# Side-chain swaps in an antibody Fv directed at an Enterococcus transposase family protein

A histidine in a helix near the amino terminus is the most distinctive residue of this site, offering a ring that can both pack and hydrogen-bond. It belongs to the target, a transposase family protein from Enterococcus, of which the sequence shown may be a single domain. All structures and binding outcomes here are computed predictions, and none has been measured experimentally.

Target sequence: MPDLHHIKLLLGIKDKNIFITNVESKSIKNIKSLVVSATLSKEIRRCPLCKQMNHEGMIVKNGKKKSLMQLNKCANQLTYLALAKQRYHCRGCHTYFTANTYIVDRNCFIAKQVRYKILEELTEKQAMTTIA

Starting Fv: VH: EVQLQQSGPELVQPGASVKISCKTSGYDFTLSFMHWVKQSHGKSLEWIGGIFPALELPSYKQSFKDKATLTVDKSSSTAYMELNSLTSEDSAVYYCATDRPLYWGQGTLVTVSA VL: DILLTQSPAILSVSPGERVSFSCRASQSVSRYLHWFQQRINGSPRLLIEYATKLVSGIPSRFSGSGSGTDFTLTINSVESEDIADYYCQQFDTFPLTFGSGTKLEIK

Here is the predicted structure of the unmutated complex.
């Protein structure tokens, strides 16, 4: 439900394909934390690899890839963005791909310190271009 | 039942400050954004700012950044707005409003006398 | 800041008539628009959320339509209790902004 839109605005998340679905208090690594849950899904008009147009179910949804990103510490409250990224399958070339986002840090609580946290996570897992 | 109870009317002199309270019940105060809105006599509504209590993090309309201060007390489920350096332009009814669910307080009349 | 222009400023109608309120945004707000009612001496009351969704407990004679920049609130058959000011409010972007309002009068 996109009824948490004001939280998205407060956090400075500008990607229109990100929707906040929940906010809750949870224990993360045995520390009480605020978790902001969101989805990322895009309209796919063509396969990014084979360039085939998405006609009649050529590109279908195929599960989600979840990531947990630490945001800036807000008012001494440890806060995370739990992002469920839509995964797709192209039936034309039989490849899989995941919705991506660039997080805009100027108007987001993802400040310089959080950008370093995101870089650390990405460097450990894979290269991504989430830095402006 | 969601209830937002604001503090009573204020009659103050120019240059003074006032702190308006908005005591809430019936919903999860910490996980609902709280807005503050100004309504001058016979005029439209103007958003002052809002605060997300779980983060104690406010956002302000630029014209109110130096006028208003938004705070919360999570233990009492109460939001506050302090208005400083009052002038006759600040005479208005001030509302608190929740975001989820969307309910409005009864309003607090602030009158700045000459 | 997103300007919301409401027209007309005053609507004067007879009971039972259909009435429409207009709200135009200076840029697209998608469907992030609310409609509020404010009776004399009362607090604003949410009628329509997200441009088109009727709020629980609001009479079905109220409806909302539109997206982007042009929005309409409609009362199918006006009743005397509908005498109030009506405001649109966008929440796509901070600062949140309100329209100047439309006053509904009953002849």
């Amino acid at each position: 439900m996109p009824d948490l839109h004001h939280i998205k605005l407060l956090l400075g998340i500008k990607d229109k394909n990100i929707f906040i679905t929940n906010v809750e208090s949870k224990s993360i690594k045995n520390i009480k934390s605020l978790v902001v849950s969101a989805t990322l899904s895009k309209e796919i008009r063509r396969c990014p690899l084979c360039k085939q147009m998405n006609h009649e179910g050529m590109i279908v949804k195929n599960g989600k890839k979840k990531s947990l990103m630490q945001l800036n510490k807000c008012a001494n409250q440890l806060t995370y963005l739990a992002l469920a990224k839509q995964r797709y399958h192209c039936r034309g070339c039989h490849t899989y791909f995941t919705a991506n986002t660039y997080i805009v840090d100027r108007n987001c609580f993802i400040a310089k310190q959080v950008r370093y946290k995101i870089l650390e996570e990405l460097t450990e897992k894979q290269a991504m271009t989430t830095i402006a | 039942e969601v209830q937002l109870q604001q503090s009573g009317p204020e009659l103050v002199q120019p240059g003074a400050s006032v702190k308006i309270s908005c005591k809430t019940s019936g919903y999860d105060f910490t996980l609902s954004f709280m807005h503050w809105v100004k309504q001058s006599h016979g005029k439209s509504l103007e958003w002052i700012g809002g605060i997300f209590p779980a983060l104690e993090l406010p956002s302000y309309k630029q014209s109110f950044k130096d006028k208003a201060t938004l705070t919360v007390d999570k233990s009492s489920s109460t939001a506050y707005m302090e208005l400083n350096s009052l002038t006759s332009e600040d005479s208005a009814v001030y509302y608190c409003a929740t975001d989820r669910p969307l309910y409005w307080g009864q309003g607090t009349l602030v009158t700045v006398s000459a | 800041d997103i300007l919301l222009t409401q027209s007309p400023a005053i609507l004067s109608v007879s009971p039972g008539e259909r009435v429409s309120f207009s709200c135009r945004a200076s840029q697209s707000v998608s469907r992030y628009l609310h409609w509020f009612q404010q009776r004399i001496n009362g607090s604003p009351r949410l009628l329509i959320e997200y441009a088109t969704k009727l709020v629980s407990g609001i009479p079905s004679r109220f409806s909302g339509s539109g997206s982007g920049t042009d929005f309409t609130l409609t009362i199918n058959s006006v009743e005397s209790e509908d005498i109030a000011d009506y405001y649109c409010q966008q929440f796509d972007t901070f600062p949140l902004t309100f329209g100047s309002g439309t006053k509904l009068e009953i002849k």

Numbering runs sequentially along each chain rather than by an antibody convention, and binder residues are marked heavy or light. At the start, target H6 lies among heavy F33, H35 and D99 and light F91 and L96. Each design is made from, and compared with, the best so far, called the incumbent.

## 1. Heavy P58→Q

Heavy P58→Q is predicted to leave the Fv an equally good binder. Proline and glutamine alike only graze target L10 from this CDR-H2 position. Nearby, heavy L55 gains contact with target T79 and heavy E56 with target A75, while heavy F52 loses target V23. The loop seems to trade contacts without net benefit, and the starting Fv remains the incumbent.

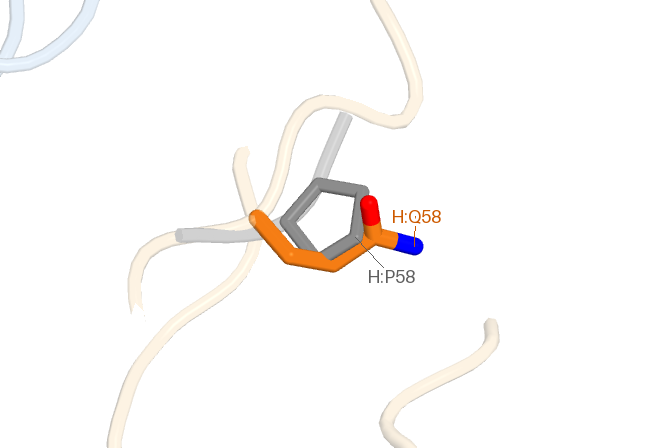
Heavy P58→Q, with no target residue near enough to draw; close-ups show the old side chain in gray, the new in orange and target residues in blue. Each close-up shows one of several predicted models, with close polar atoms joined by dashes; the description keeps to bonds found in a majority of the models.

## 2. Light F91→T + light F94→L

With light F91→T + light F94→L, modelled binding falls below the incumbent's. In CDR-L3, light F91 originally rests against target H5 and H6 and hydrogen-bonds to the former through its backbone, while light F94 covers target L9. The variant cannot be placed reliably, so its contacts are unknown. Removing both rings may deprive the helix of a supporting surface, but neither swap can be blamed individually. Both are dropped.

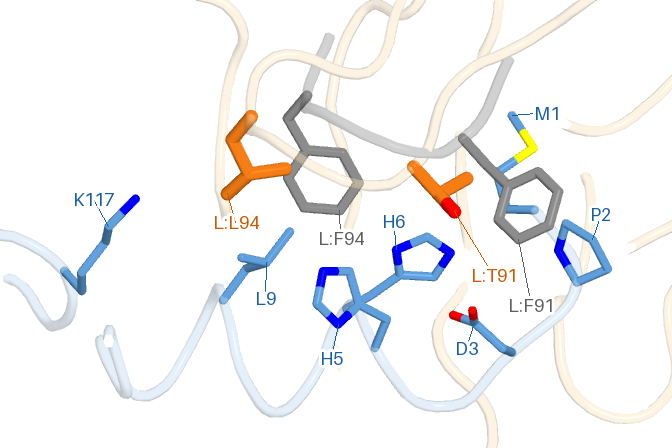
Light F91→T + light F94→L, with target residues including H5, H6 and L9.

## 3. Light T93→A

After light T93→A, the binder is expected to match the incumbent in affinity. Either residue merely brushes target L9, suggesting that the threonine hydroxyl contributes little from this part of CDR-L3. Packing lapses between heavy F52 and target V23, and between light Y50 and target D3, without evident cost. The incumbent stands.

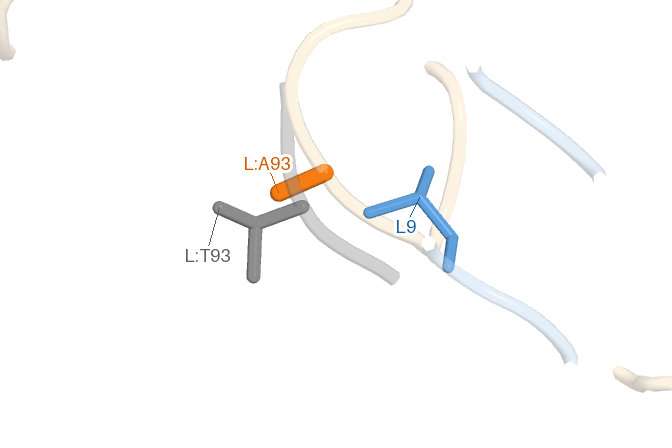
Light T93→A beside target L9.

## 4. Light D92→T

For light D92→T, the computed verdict is an equivalent binder. This CDR-L3 residue hydrogen-bonds to target H5 through its backbone, and threonine preserves the bond, which probably explains why the charge is dispensable. Heavy L31 and F52 lose touch with target V23, and light Y50 no longer leans on target D3. The swap is not retained.

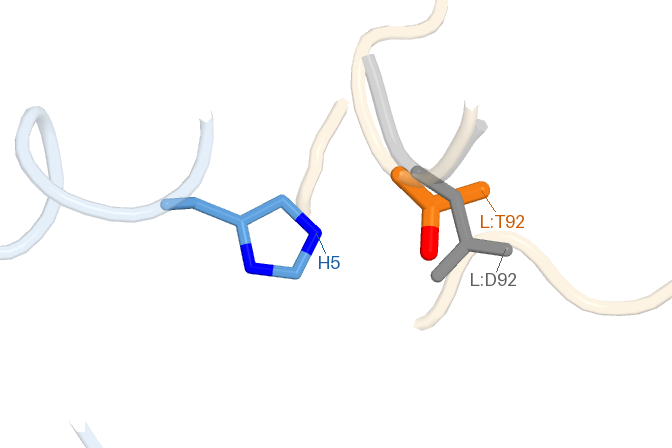
Light D92→T beside target H5.

## 5. Heavy L57→R

Heavy L57→R leaves the predicted strength of binding about the same. The CDR-H2 leucine lies against target L10 and F109, whereas arginine meets target L10 and C108. Its long hydrocarbon stem plausibly stands in for leucine, with the added charge bringing no apparent advantage. The incumbent is unchanged.

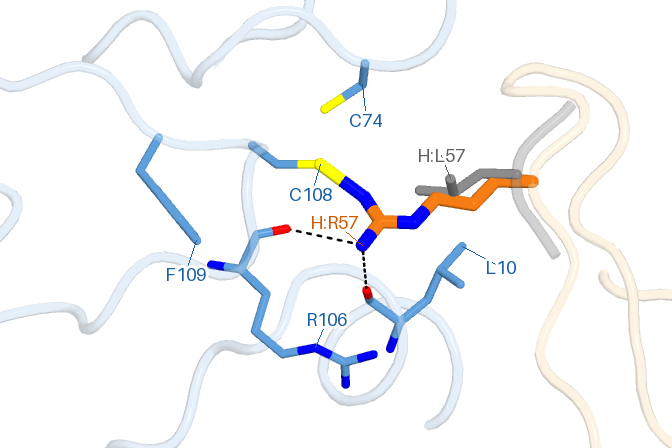
Heavy L57→R among target L10, C74, R106, C108 and F109.

## 6. Heavy F33→Y

According to the model, binding moves neither up nor down after heavy F33→Y. Both rings reach from CDR-H1 to target H6 and L10, and the added hydroxyl finds no hydrogen-bond partner on the target. Tyrosine appears to present much the same surface as phenylalanine, and it is not carried forward.

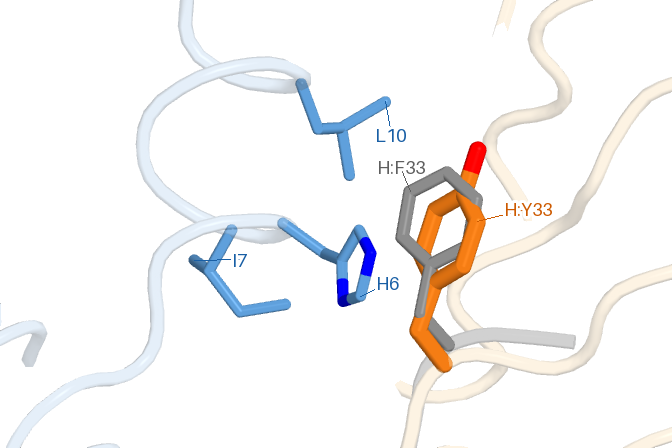
Heavy F33→Y with target H6, I7 and L10.

## 7. Light Y32→W + light F91→K

After light Y32→W + light F91→K, predicted affinity is on a par with the incumbent's. The larger CDR-L1 ring keeps target H5 and extends to target D3. Lysine at light 91 gives up target H5 but stays against target H6, to which its backbone hydrogen bond shifts. A ring at light 91 is thus dispensable in this pairing, although one swap may be compensating for the other. Neither is kept.

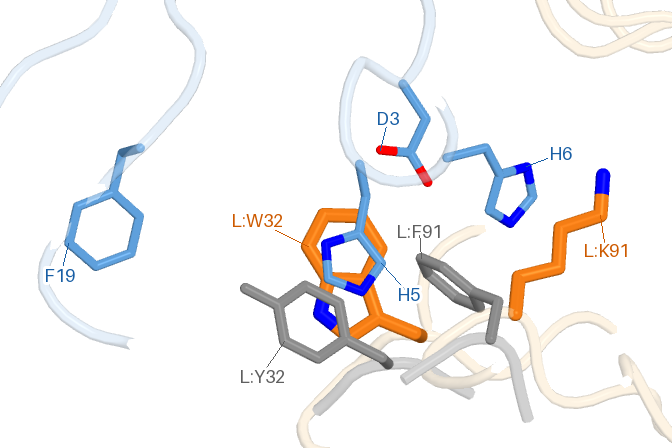
Light Y32→W + light F91→K with target D3, H5, H6 and F19.

## 8. Light Y50→F

The light Y50→F design is modelled as equivalent to the incumbent. The CDR-L2 tyrosine sits against target D3 and hydrogen-bonds to its backbone, whereas phenylalanine, lacking the hydroxyl, makes no lasting contact with the target. That bond seems to be worth little here, perhaps because water can replace it. Tyrosine stays.

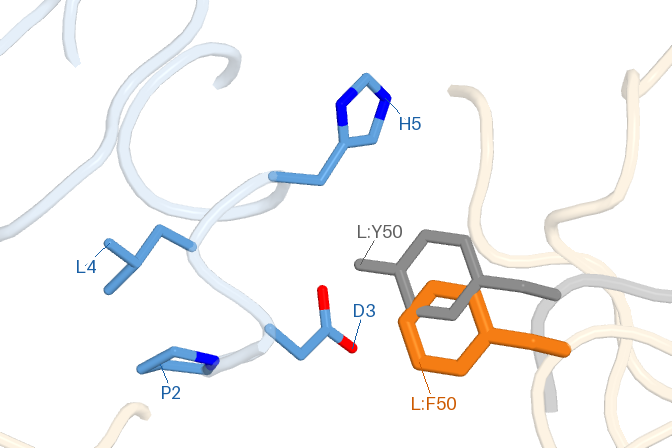
Light Y50→F with target P2, D3, L4 and H5.

## 9. Heavy R100→N

Heavy R100→N is predicted to yield a binder as good as the incumbent. Arginine extends from CDR-H3 to target D3 and L4, while the shorter asparagine holds no consistent contact. Despite lying beside an acidic residue, the positive side chain apparently adds little overall. The starting Fv is still the incumbent.

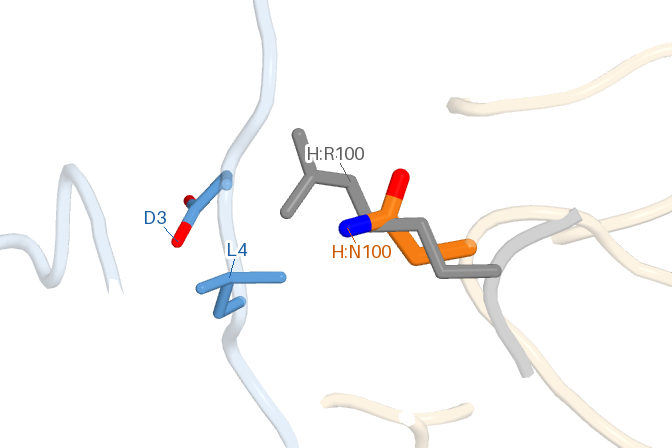
Heavy R100→N with target D3 and L4.

## 10. Heavy L57→M

With heavy L57→M, computed binding holds level. Methionine keeps leucine's contact with target L10 but loses target F109. Taken with the arginine result, this suggests that heavy 57 need not reach target F109 and accepts differently shaped side chains. Leucine is retained.

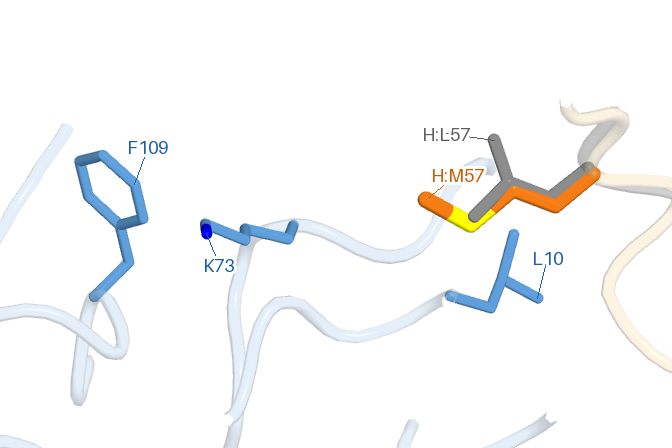
Heavy L57→M with target L10, K73 and F109.

## 11. Heavy F33→V

After heavy F33→V, the binder is expected to gain affinity over the incumbent. Valine keeps the contacts with target H6 and L10 and, although smaller, adds target I7. Target L10 also gains light F94 while parting from heavy F52 and L57, and light Y50 stops packing against target D3.

Since phenylalanine and tyrosine fare alike here, a reasonable inference is that a ring holds the helix away, whereas a compact, branched side chain lets it settle. This design becomes the incumbent.

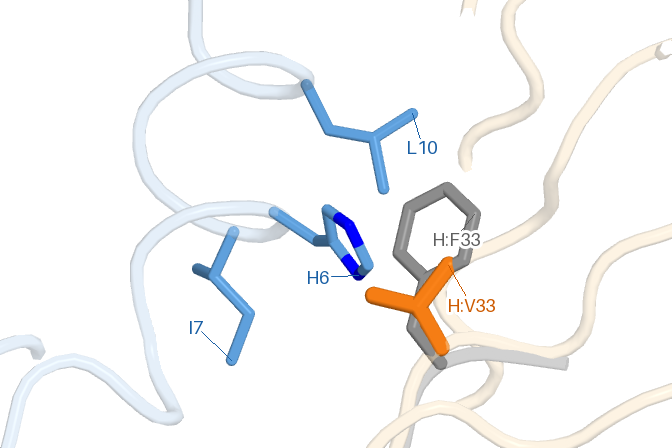
Heavy F33→V with target H6, I7 and L10.

## 12. Heavy D99→K

For heavy D99→K, the predicted verdict is an improved binder. The CDR-H3 aspartate touches and hydrogen-bonds to target H6, whereas lysine only skims target D3. Light L96 picks up contact with target H6, while heavy R100 loses target L4 and light Y50 loses its bond to the backbone of target D3.

These contacts do not explain the gain. Reversing a negative charge near target D3 may relieve repulsion, though this remains conjecture. The new incumbent carries heavy V33 and K99.

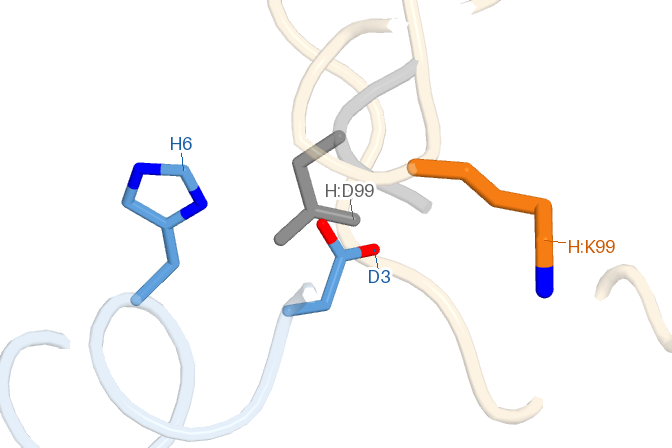
Heavy D99→K with target D3 and H6.

## 13. Heavy P58→A + heavy R100→G

Heavy P58→A + heavy R100→G is predicted to make the Fv a stronger binder. Alanine, like proline, only grazes target L10, although neighbouring heavy L57 regains its contact with that residue. In the incumbent, heavy R100 lies against target P2 and bonds through its backbone to target D3; glycine sheds the former contact and keeps the bond.

Both swaps free the backbone and may help their loops fit the helix, but neither is tested alone, so the credit cannot be divided. Both pass into the new incumbent.

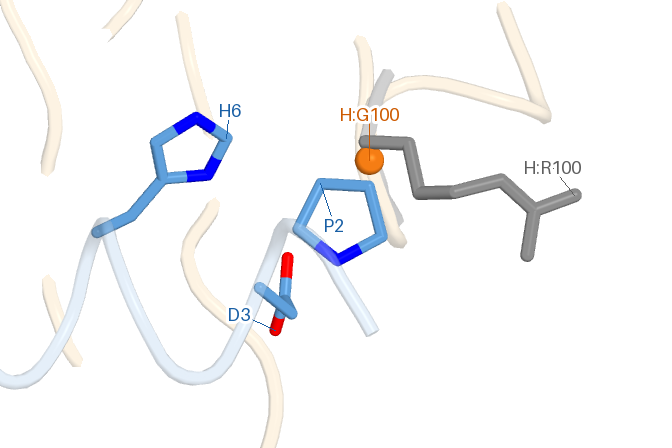
Heavy R100→G with target P2, D3 and H6.

## 14. Heavy L57→I

In the model, heavy L57→I neither raises nor lowers binding. Isoleucine preserves leucine's contacts with target L10, L11 and F109 and adds target C74. The extra contact brings no discernible benefit, consistent with the earlier tolerance of arginine and methionine. The incumbent keeps leucine.

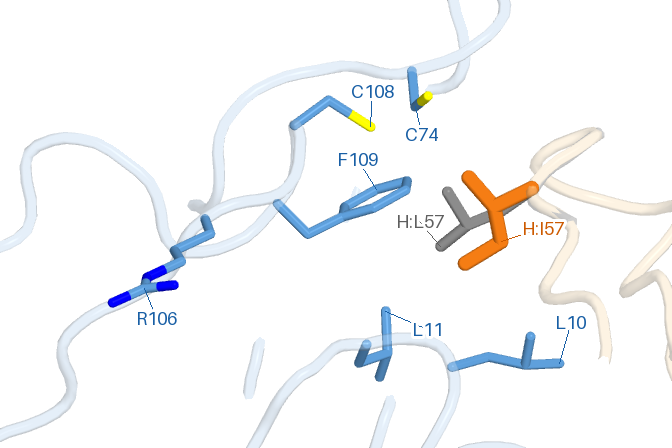
Heavy L57→I among target residues including L10, L11, C74 and F109.

## The resulting Fv

The best design overall is design 13, carrying heavy F33→V + P58→A + D99→K + R100→G with an unchanged light chain. It is predicted to bind far better than the starting Fv, although its interface is modelled with only moderate confidence.

Final Fv: VH: EVQLQQSGPELVQPGASVKISCKTSGYDFTLSVMHWVKQSHGKSLEWIGGIFPALELASYKQSFKDKATLTVDKSSSTAYMELNSLTSEDSAVYYCATKGPLYWGQGTLVTVSA VL: DILLTQSPAILSVSPGERVSFSCRASQSVSRYLHWFQQRINGSPRLLIEYATKLVSGIPSRFSGSGSGTDFTLTINSVESEDIADYYCQQFDTFPLTFGSGTKLEIK

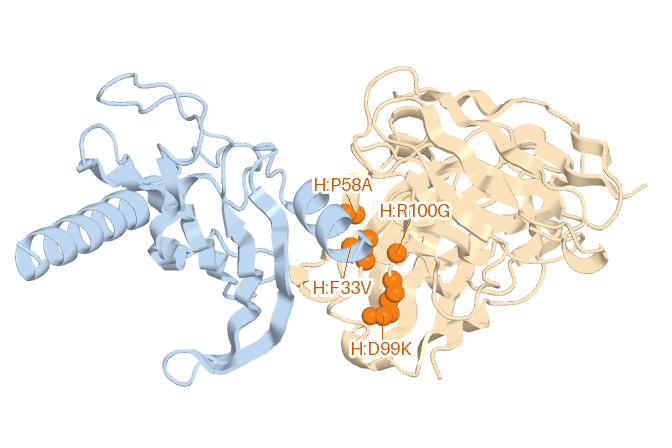
The whole final complex, with the target in pale blue, the binder in pale orange and side chains that differ from the start as orange spheres.

## What the target asks of a binder

The predictions favor a close fit around the target's amino-terminal helix. At heavy 33, compact, nonpolar valine suits target H6, I7 and L10 better than either ring tried, while heavy H35 supplies a hydrogen bond to target H6. The backbones of heavy 33, 99 and 100 all bond to target D3. Lysine is preferred to aspartate at heavy 99, and the small residues heavy A58 and G100 are favored as a pair.

Largely hydrophobic side chains flank this centre. Heavy F52, A54 and L55, never varied, meet target L34, and heavy L57 covers target L10, L11 and F109 from a position that tolerates substitution. Light F91 lies against target P2, H5 and H6, and light F94 against target L9 and L10. Light Y32 and Y50 meet target H5 and the chain's first residues respectively, while light 92 contributes through its backbone.

The predictions argue against a bulky ring at heavy 33, an aspartate at heavy 99, and exchanging both light CDR-L3 phenylalanines for smaller residues at once. They also give little reason to pursue extra contacts for their own sake, since shape and charge beside the helix appear to matter more.